# Antibody recognition of a Pseudomonas fimbrial protein

The target, a fimbrial protein from Pseudomonas: MVQLIKIGPILPGSRLNSTAVAKATSYVHNIFGTPIPDLSANIFLPSINFLVPTCQTRDMNVNLGDIYIGKFQGIGSEAGKQDFDIRLENCPGGFTKILYRLDPINETIDSDKGIIRIDKGSDAAAGIAVRIASRDSKLKLGTQQKIPNYVGEKGTYSIPLTASYYQTGAITPGTANASLEFTIEYQ

The starting antibody Fv, numbered sequentially along each chain: VH: QVQLVQSGAEVKKPGASVKVSCKASGYNFDQSFIHWVRQAPGQGLEWMGETGSNDADTTYNEKFKGKATMTRDTSTSTAYMELSSLRSEDTAVYYCTIELTSTSVLYYWGQGTLVTVSS VL: DIVMTQTPLSLSVTPGQPASISCRSSQSSLYELGEIKLEWYLQKPGQSPKLLIYKVSNRASGVPDRFSGSGSGTDFTLKISRVEAEDVGVYYCFQKYKIQLTFGQGTKLEIK

In silico complex, binder last:
């Protein structure tokens, strides 16, 4: 499960102390093959934002699908790669850049490799994590990145990402859900 | 203490190229945007461009596209700005400066590098 | 392209007297967002530029309160309530709008 939460646009013309929150929730299937969606994203705009339009995003589900344990080649291997985009609509013009940051809801296992811990539960897999990567640049969790192709023009933008299963140890079958926070800063 | 130390002055002939370096210390280089600003003799400041943190997102002032190439090496905390096909009009002091993340202002400045282009 | 026009280009001031520098932009940066990214820098003789004011009116850390910035739309002002000898140098306004980051021509401040 991948979850995205947008936190805090900077409003022009005055200081802003509010935070925009975007939440995305994702599910991945149990690796014994019962297909239960979902990855879903919930985006919550701040209550104080009538001063400035902000980028809008939608609930998002990234379904990695079922995967057999035999697809993994040992600790550090990946399987079940799926491409997805975070689509940002109605982003404001006039800024020199717009920055985003991805933070897992659960613990980060490796911020440089984009590896996040899956949710706990009685049905959760062991020895499995989720890896998030950028398709067009190097992604580091917890670090601000430029929104691709933003040059100060109002419009719609996309952040091209990939999710996959990542082997952290000996695998025990189960569910493998993860969640991410998504933060935007306007500069 | 945050320091930006630039490479020394250069004297070049027209048509040559020059590469100015800017070594940062005491700041989170991975999270910084590095800007380049030029100042021709007796003239004002002119923004040339910026280079980003990861995968070196670079934005040029249109005036300097094709003239300047801005890069960085995170392993050495060093930014570079290369000028090609030098002309006498390229004679200037070139500054590197670090943008503060919270306010995006140009707060830390290098000492400047004089590039002189003469026959 | 955005043009930033400073007036005067040169200013000669008796110590202890006020000084005022104007900066006018050819385009407002209050486009869709309501926030103006207008800054003032001082370059003392033989030194690198140094931030004085950001977001029109906020003093940078360590800047004396005799410096103040104001303005809106396309017209901005830097004021020094009492000029001191250490204030000598060239003052630049700087506007950020989209990917156009533009300095004014500079105003040279001298002591009489």
């Amino acid at each position: 499960m991948v979850q995205l939460i947008k936190i805090g646009p900077i409003l022009p013309g005055s200081r802003l102390n509010s935070t925009a929150v975007a939440k995305a929730t994702s599910y991945v299937h149990n690796i014994f093959g019962t297909p239960i969606p979902d990855l879903s994203a919930n985006i919550f705009l701040p209550s104080i934002n009538f001063l400035v339009p902000t980028c809008q995003t939608r609930d998002m589900n990234v379904n990695l699908g079922d995967i057999y344990i035999g697809k993994f080649q040992g600790i550090g291997s990946e399987a079940g790669k799926q491409d997805f985009d975070i689509r940002l609509e109605n982003c404001p013009g006039g800024f020199t850049k717009i920055l985003y940051r991805l933070d897992p809801i659960n613990e980060t296992i490796d911020s440089d490799k984009g590896i996040i811990r899956i949710d706990k539960g009685s049905d959760a897999a062991a020895g499995i994590a989720v890896r998030i990567a950028s398709r067009d640049s190097k992604l580091k969790l917890g670090t601000q990145q430029k929104i691709p192709n933003y040059v100060g023009e109002k419009g719609t933008y996309s952040i091209p990402l990939t999710a996959s299963y990542y082997q952290t140890g000996a695998i025990t079958p189960g569910t493998a859900n993860a969640s991410l926070e998504f933060t935007i800063e306007y500069q | 203490q945050v320091q930006l130390v630039q490479s020394g002055a250069e004297v070049k002939k027209p048509g040559a190229s020059v590469k100015v370096s800017c070594k940062a210390s005491g700041y989170n280089f991975d999270q910084s945007f590095i800007h380049w600003v030029r100042q021709a003799p007796g003239q004002g400041l002119e923004w040339m461009g910026e280079t980003g943190s990861n995968d070196a997102d670079t934005t040029y002032n249109e005036k300097f596209k094709g003239k300047a190439t801005m890069t960085r090496d995170t392993s050495t905390s060093t930014a570079y700005m290369e000028l090609s096909s030098l002309r006498s009009e390229d004679t200037a002091v070139y500054y590197c400066t670090i943008e503060l993340t919270s306010t995006s202002v140009l707060y830390y400045w290098g000492q400047g590098t004089l590039v002189t282009v003469s026959s | 392209d955005i043009v930033m026009t400073q007036t005067p280009l040169s200013l000669s001031v008796t110590p202890g007297q006020p000084a005022s520098i104007s900066c006018r932009s050819s385009q407002s940066s209050l486009y869709e967002l309501g926030e103006i990214k207008l800054e003032w820098y001082l370059q003392k003789p033989g030194q690198s530029p140094k931030l004085l004011i950001y977001k029109v009116s906020n003093r940078a850390s360590g800047v004396p309160d005799r410096f103040s910035g104001s303005g809106s739309g396309t017209d901005f002002t830097l004021k020094i309530s009492r000029v001191e000898a250490e204030d000598v140098g060239v003052y630049y306004c700087f506007q950020k709008y989209k990917i156009q980051l533009t300095f004014g021509q500079g105003t040279k401040l001298e002591i009489k």

All structures and binding effects described here were computed, and only experiments could confirm them.

## 1. Heavy-chain 54 and 99, light-chain 37 and 99

Heavy-chain N54→T + E99→Y, with light-chain K37→H + I99→L, was computed to be unfavorable, and the starting antibody remained the parent sequence. Heavy-chain E99, in CDR-H3, had formed a salt bridge with target K97, whereas the uncharged tyrosine lay against target Q187. In CDR-H2, threonine lost the hydrogen bond from N54 to target Q145. The light-chain contacts changed little, so the lost polar pairings were the likelier cause.

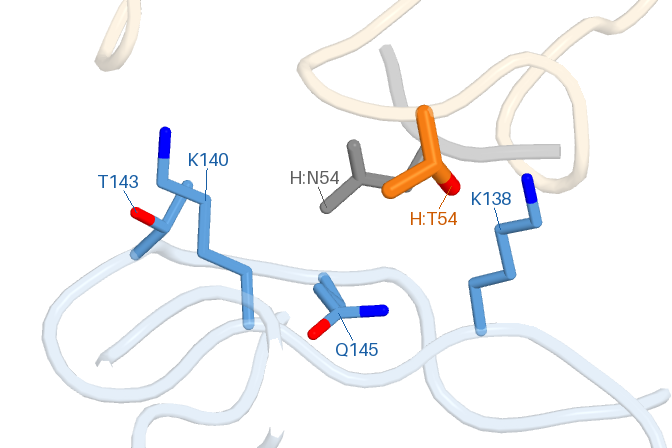
Heavy-chain N54→T near target K138, K140, T143 and Q145, with the old side chain gray, the new one orange and target residues blue. The close-ups each come from a single predicted structure, whose polar contacts are dashed; the text follows the consensus of the predictions, so the two can differ.

## 2. Heavy-chain 31 and 55, light-chain 32 and 98

Heavy-chain Q31→D + D55→N, with light-chain E32→D + K98→G, was inferior by the score and was dropped. Light-chain K98, in CDR-L3, had rested on target G94, G152 and E153 and paired with the charge of E153. Glycine kept the backbone hydrogen bond to G94 but had no side chain for the rest, and the antibody shifted on the target. This loss plausibly mattered most, since neither heavy-chain position had made much contact.

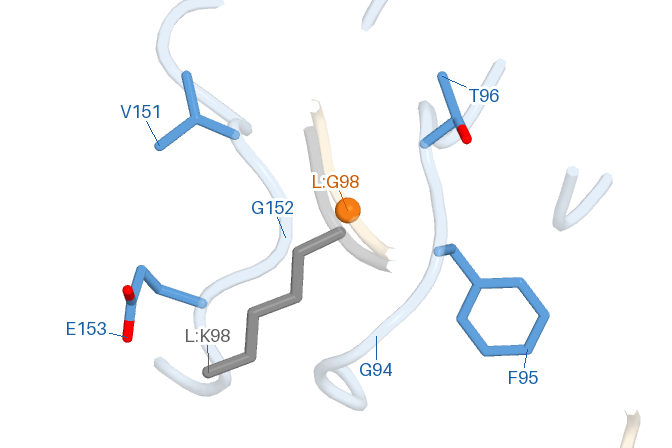
Light-chain K98→G near target G94, T96, G152 and E153.

## 3. Light-chain 32

Light-chain E32→D alone was computed to be neutral and was not kept. The shorter acid in CDR-L1 still hydrogen-bonded to the backbone of target G93, and it leaned on G93 instead of K154. It was therefore unlikely to explain design 2 by itself.

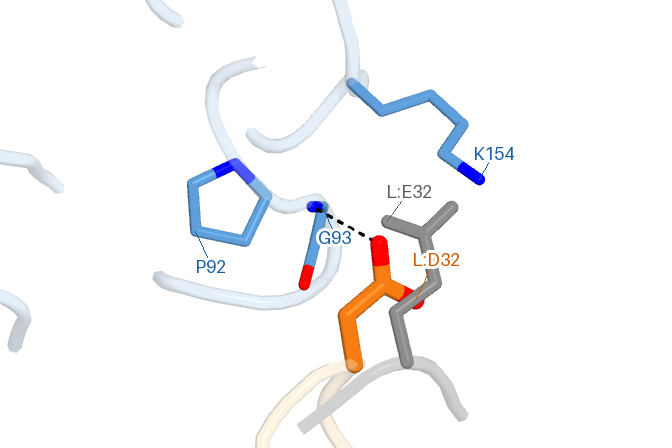
Light-chain E32→D beside target P92, G93 and K154.

## 4. Heavy-chain 33 and 99

Heavy-chain F33→S + E99→R was computed to be strongly unfavorable and was discarded. No reliable binding pose emerged. In the parent sequence, the F33 ring in CDR-H1 had covered target K97, L99 and K146, while heavy-chain E99 balanced the charge of K97. Removing the ring and bringing a positive charge near that lysine could each have been damaging.

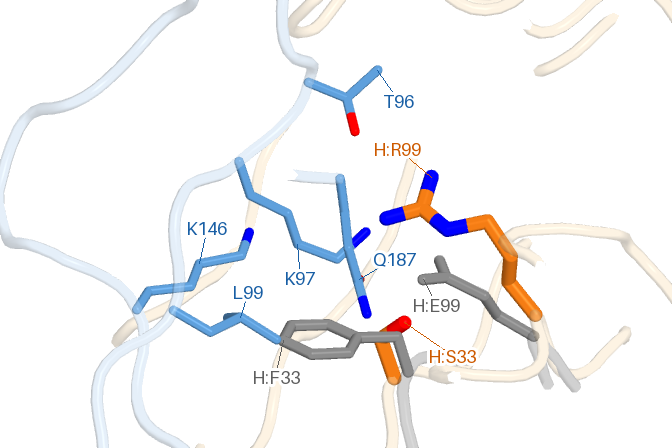
Heavy-chain F33→S + E99→R, laid onto the parent's pose, near target K97, L99 and K146.

## 5. Light-chain 31

Light-chain Y31→N was superior by the score and became the parent sequence. The CDR-L1 tyrosine had only grazed target G93 and G94. Asparagine settled against G94 and F95, and neighboring light-chain E32 gained a hydrogen bond between its own backbone and that of G93. The smaller side chain probably let the two loops fit more closely.

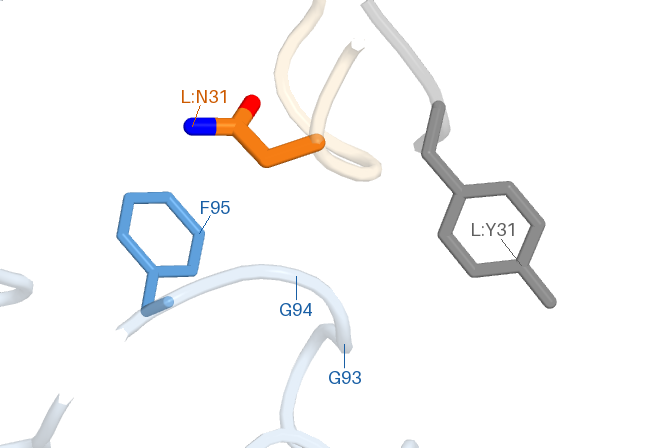
Light-chain Y31→N beside target G93, G94 and F95.

## 6. Heavy-chain 54, light-chain 32, 33 and 99

Heavy-chain N54→Y, with light-chain E32→D + L33→F + I99→V, was computed to be favorable, and all four replacements were carried forward. Light-chain L33 had touched target V52, F95 and Y186. Phenylalanine kept the latter two and reached P12, P53, T54 and P92, a patch of prolines and aromatics well suited to a flat ring. Light-chain D32 added a salt bridge with target K154, and V99 stayed on target V151.

Heavy-chain N54 had hydrogen-bonded to target S137 and the K138 backbone in the parent. Tyrosine instead bonded to D112 and lay along K138, L139 and K140. The gain could not be assigned to any one replacement.

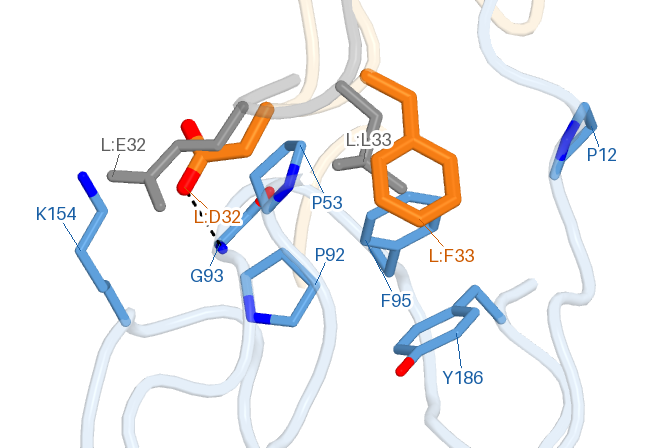
Light-chain L33→F + E32→D among target P53, P92, G93, F95, K154 and Y186.

## 7. Heavy-chain 54

Heavy-chain Y54→R left the score essentially unchanged, and tyrosine stayed. Arginine gave up the bond to target D112 but hydrogen-bonded to S137 and the backbones of K138 and K146, and rested on Q145. One set of contacts apparently compensated for the other.

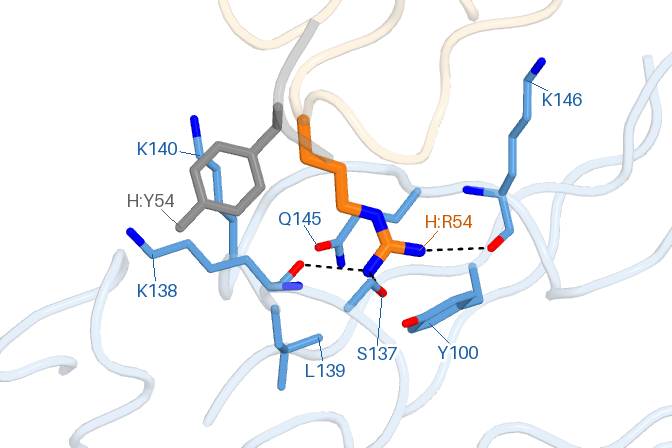
Heavy-chain Y54→R near target S137, K138, K140, Q145 and K146.

## 8. Heavy-chain 31, 99 and 101, light-chain 96

Heavy-chain Q31→T + E99→D + T101→Y, with light-chain K96→W, proved inferior by the score and was set aside. Aspartate preserved the salt bridge with target K97, and tryptophan gained contact with target T96. However, heavy-chain T101 in CDR-H3 had touched target L99 and hydrogen-bonded to Q144 and, through its backbone, to Q187. Tyrosine merely brushed Q144, perhaps being too bulky for the site. Heavy-chain position 31 also lost contact with target T143.

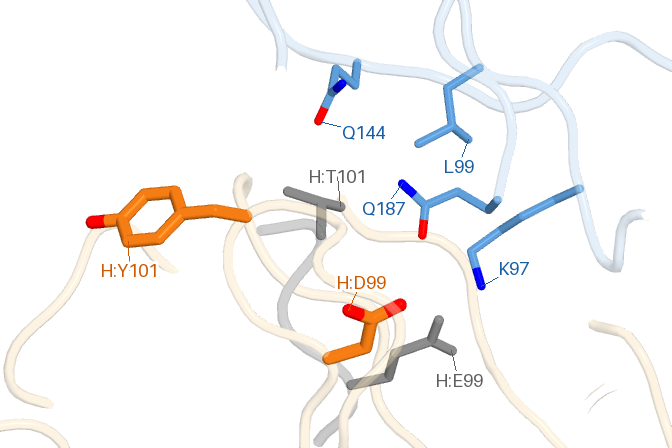
Heavy-chain T101→Y + E99→D near target K97, L99, Q144 and Q187.

## 9. Heavy-chain 99 and light-chain 31

Heavy-chain E99→Y with light-chain N31→Y was far inferior by the score and was rejected. The complex could not be modelled with confidence. The pair removed the acid facing target K97 and undid the favorable replacement beside target G94 and F95. Both tyrosines had been present in design 1, which still adopted a pose, so the surrounding sequence may also have mattered.

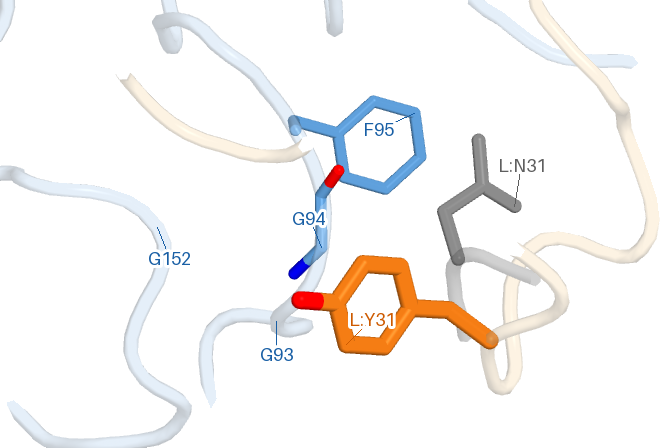
Light-chain N31→Y, laid onto the parent's pose, near target G93, G94 and F95.

## 10. Heavy-chain 30, 57 and 104, light-chain 33

Heavy-chain D30→E + D57→N + S104→F, with light-chain F33→R, was computed to be about neutral, and the parent sequence stood. On the heavy chain, E30 kept the salt bridge with target K140, N57 added a backbone hydrogen bond to K146, and F104 extended from Q187 onto L99 and E185. Light-chain R33 retained target F95 and Y186 and bonded to the P53 backbone, but lost P92. Heavy-chain T101 also lost its bond to target Q144. Gains and losses may have cancelled.

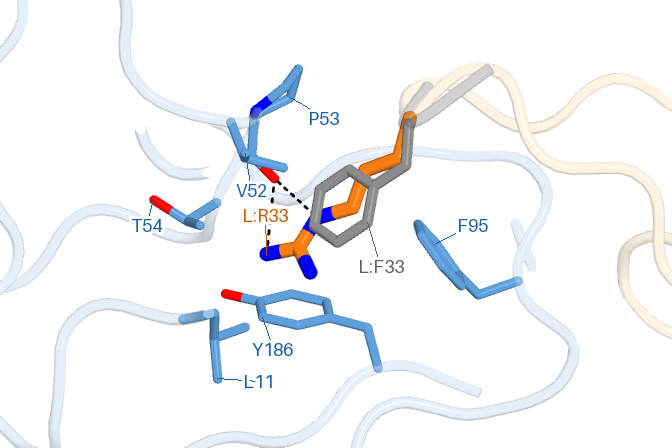
Light-chain F33→R near target V52, P53, F95 and Y186, with the parent laid onto the new pose.

## 11. Light-chain 97

Light-chain Y97→Q was computed to be strongly unfavorable, so tyrosine was retained. Its ring in CDR-L3 had lain on target G94, which glutamine scarcely reached. Adjacent light-chain K98 also lost its backbone hydrogen bond to G94 and its contact with G152. Glycine leaves the backbone exposed to a flat ring, and this pairing seemed to hold the neighboring part of the loop in place.

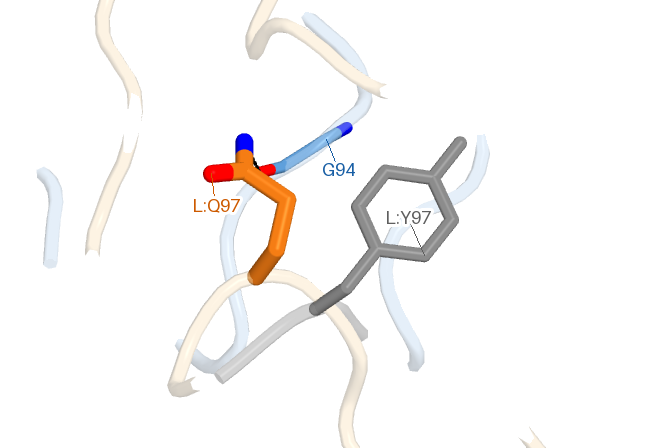
Light-chain Y97→Q beside target G94, with the parent laid onto the new pose.

## 12. Heavy-chain 33

By the score, heavy-chain F33→T was inferior, and it was not adopted. Phenylalanine had spanned target K97, L99 and K146, while threonine made only a glancing contact with K97. Heavy-chain T101 also lost its hold on target L99 and Q144. A broad nonpolar face probably suited the leucine and the hydrocarbon stems of the two lysines, consistent with design 4.

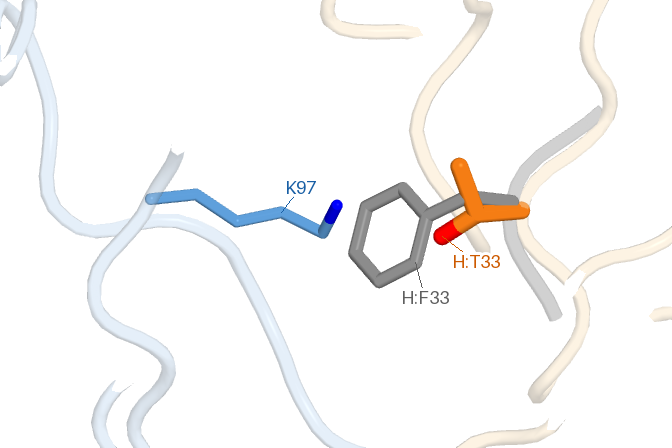
Heavy-chain F33→T beside target K97, with the parent laid onto the new pose.

## 13. Heavy-chain 104

Heavy-chain S104→R made no appreciable difference to the score and was left out. Serine in CDR-H3 had touched only target Q187. Arginine added a salt bridge with E185 and a hydrogen bond to Q144, but heavy-chain T101 lost Q144 and L99, and heavy-chain Q31 lost T143. The new contacts appeared to come at the expense of existing ones.

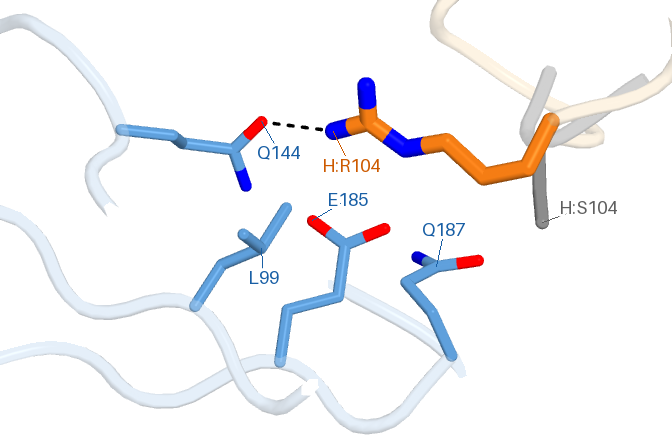
Heavy-chain S104→R near target L99, Q144, E185 and Q187.

## 14. Light-chain 33 and 98

Light-chain F33→Y + K98→N was computed to be unfavorable and was not carried forward. Tyrosine remained on target P92, F95 and Y186 and hydrogen-bonded to the P53 backbone. Asparagine kept the backbone bond to target G94 but lost the salt bridge with E153. As in design 2, removal of the lysine was a plausible cause, although it was never tested alone.

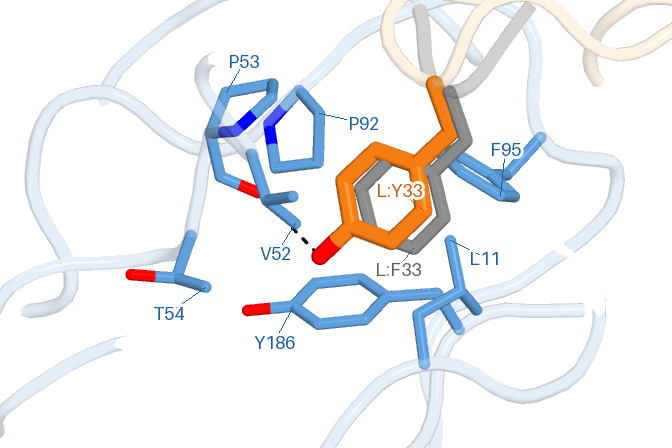
Light-chain F33→Y among target V52, P53, P92, F95 and Y186.

## 15. Heavy-chain 57 and 101

Heavy-chain D57→N + T101→I was superior by the score and became the new parent sequence. Asparagine in CDR-H2 stayed against target K146 and added a backbone hydrogen bond to it. Isoleucine kept the backbone bond to target Q187 but gave up threonine's contacts with L99 and Q144. Heavy-chain Q31 now hydrogen-bonded to both the side chain and backbone of Q144. The benefit may have come from this rearrangement, though the two replacements could not be judged separately.

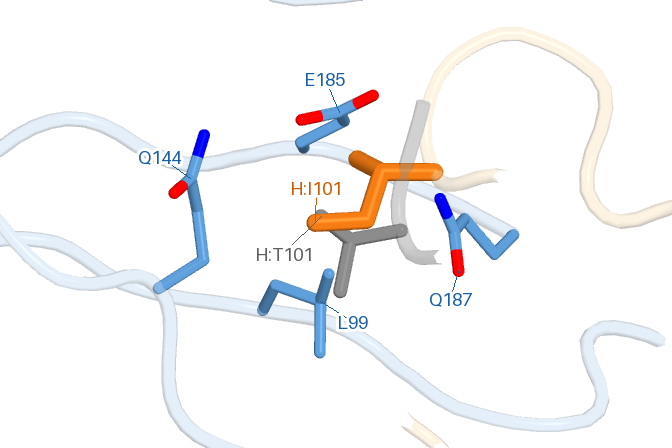
Heavy-chain T101→I near target L99, Q144, E185 and Q187.

## 16. Heavy-chain 30 and light-chain 33

Heavy-chain D30→N with light-chain F33→I was computed to be unfavorable, leaving the parent sequence in place. Neutralizing D30 in CDR-H1 removed a like charge near target D112, but also the salt bridge with K140, and heavy-chain Q31 lost its bonds to Q144. Isoleucine touched only target F95, where the ring had also covered V52, P53, T54, P92 and Y186. Either loss could have accounted for the result.

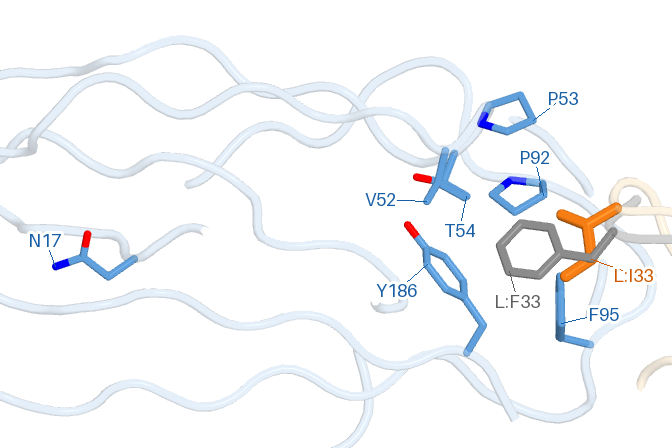
Heavy-chain D30→N's partner replacement, light-chain F33→I, near target V52, P53, P92, F95 and Y186.

## What the predictions favored

Design 15 was the best overall, with a confidently modelled interface and a score far superior to the start. It carried heavy-chain N54→Y + D57→N + T101→I and light-chain Y31→N + E32→D + L33→F + I99→V.

Its sequence: VH: QVQLVQSGAEVKKPGASVKVSCKASGYNFDQSFIHWVRQAPGQGLEWMGETGSYDANTTYNEKFKGKATMTRDTSTSTAYMELSSLRSEDTAVYYCTIELISTSVLYYWGQGTLVTVSS VL: DIVMTQTPLSLSVTPGQPASISCRSSQSSLNDFGEIKLEWYLQKPGQSPKLLIYKVSNRASGVPDRFSGSGSGTDFTLKISRVEAEDVGVYYCFQKYKVQLTFGQGTKLEIK

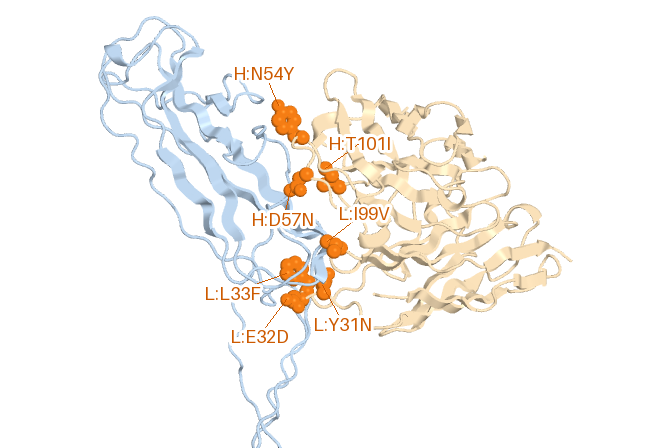
The final complex, with the target pale blue, the antibody pale orange and side chains that differ from the start as orange spheres.

Single replacements gave the clearest guidance. The predictions favored aromatic rings at light-chain 97, over target G94, and heavy-chain 33, over target K97, L99 and K146. At light-chain 31, beside target G94 and F95, they preferred compact asparagine to tyrosine. Heavy-chain 54 accepted tyrosine or arginine, and extra contacts from heavy-chain 104 brought no gain.

Combined replacements suggested, less firmly, keeping acids at heavy-chain 99 and 30 opposite target K97 and K140, lysine at light-chain 98 opposite target E153, and a large side chain such as phenylalanine at light-chain 33, against target F95 and Y186. The changes to avoid were shrinking these large side chains, removing the charge pairs, and placing a bulky ring at heavy-chain 101, where threonine and isoleucine both preserved the backbone bond to target Q187.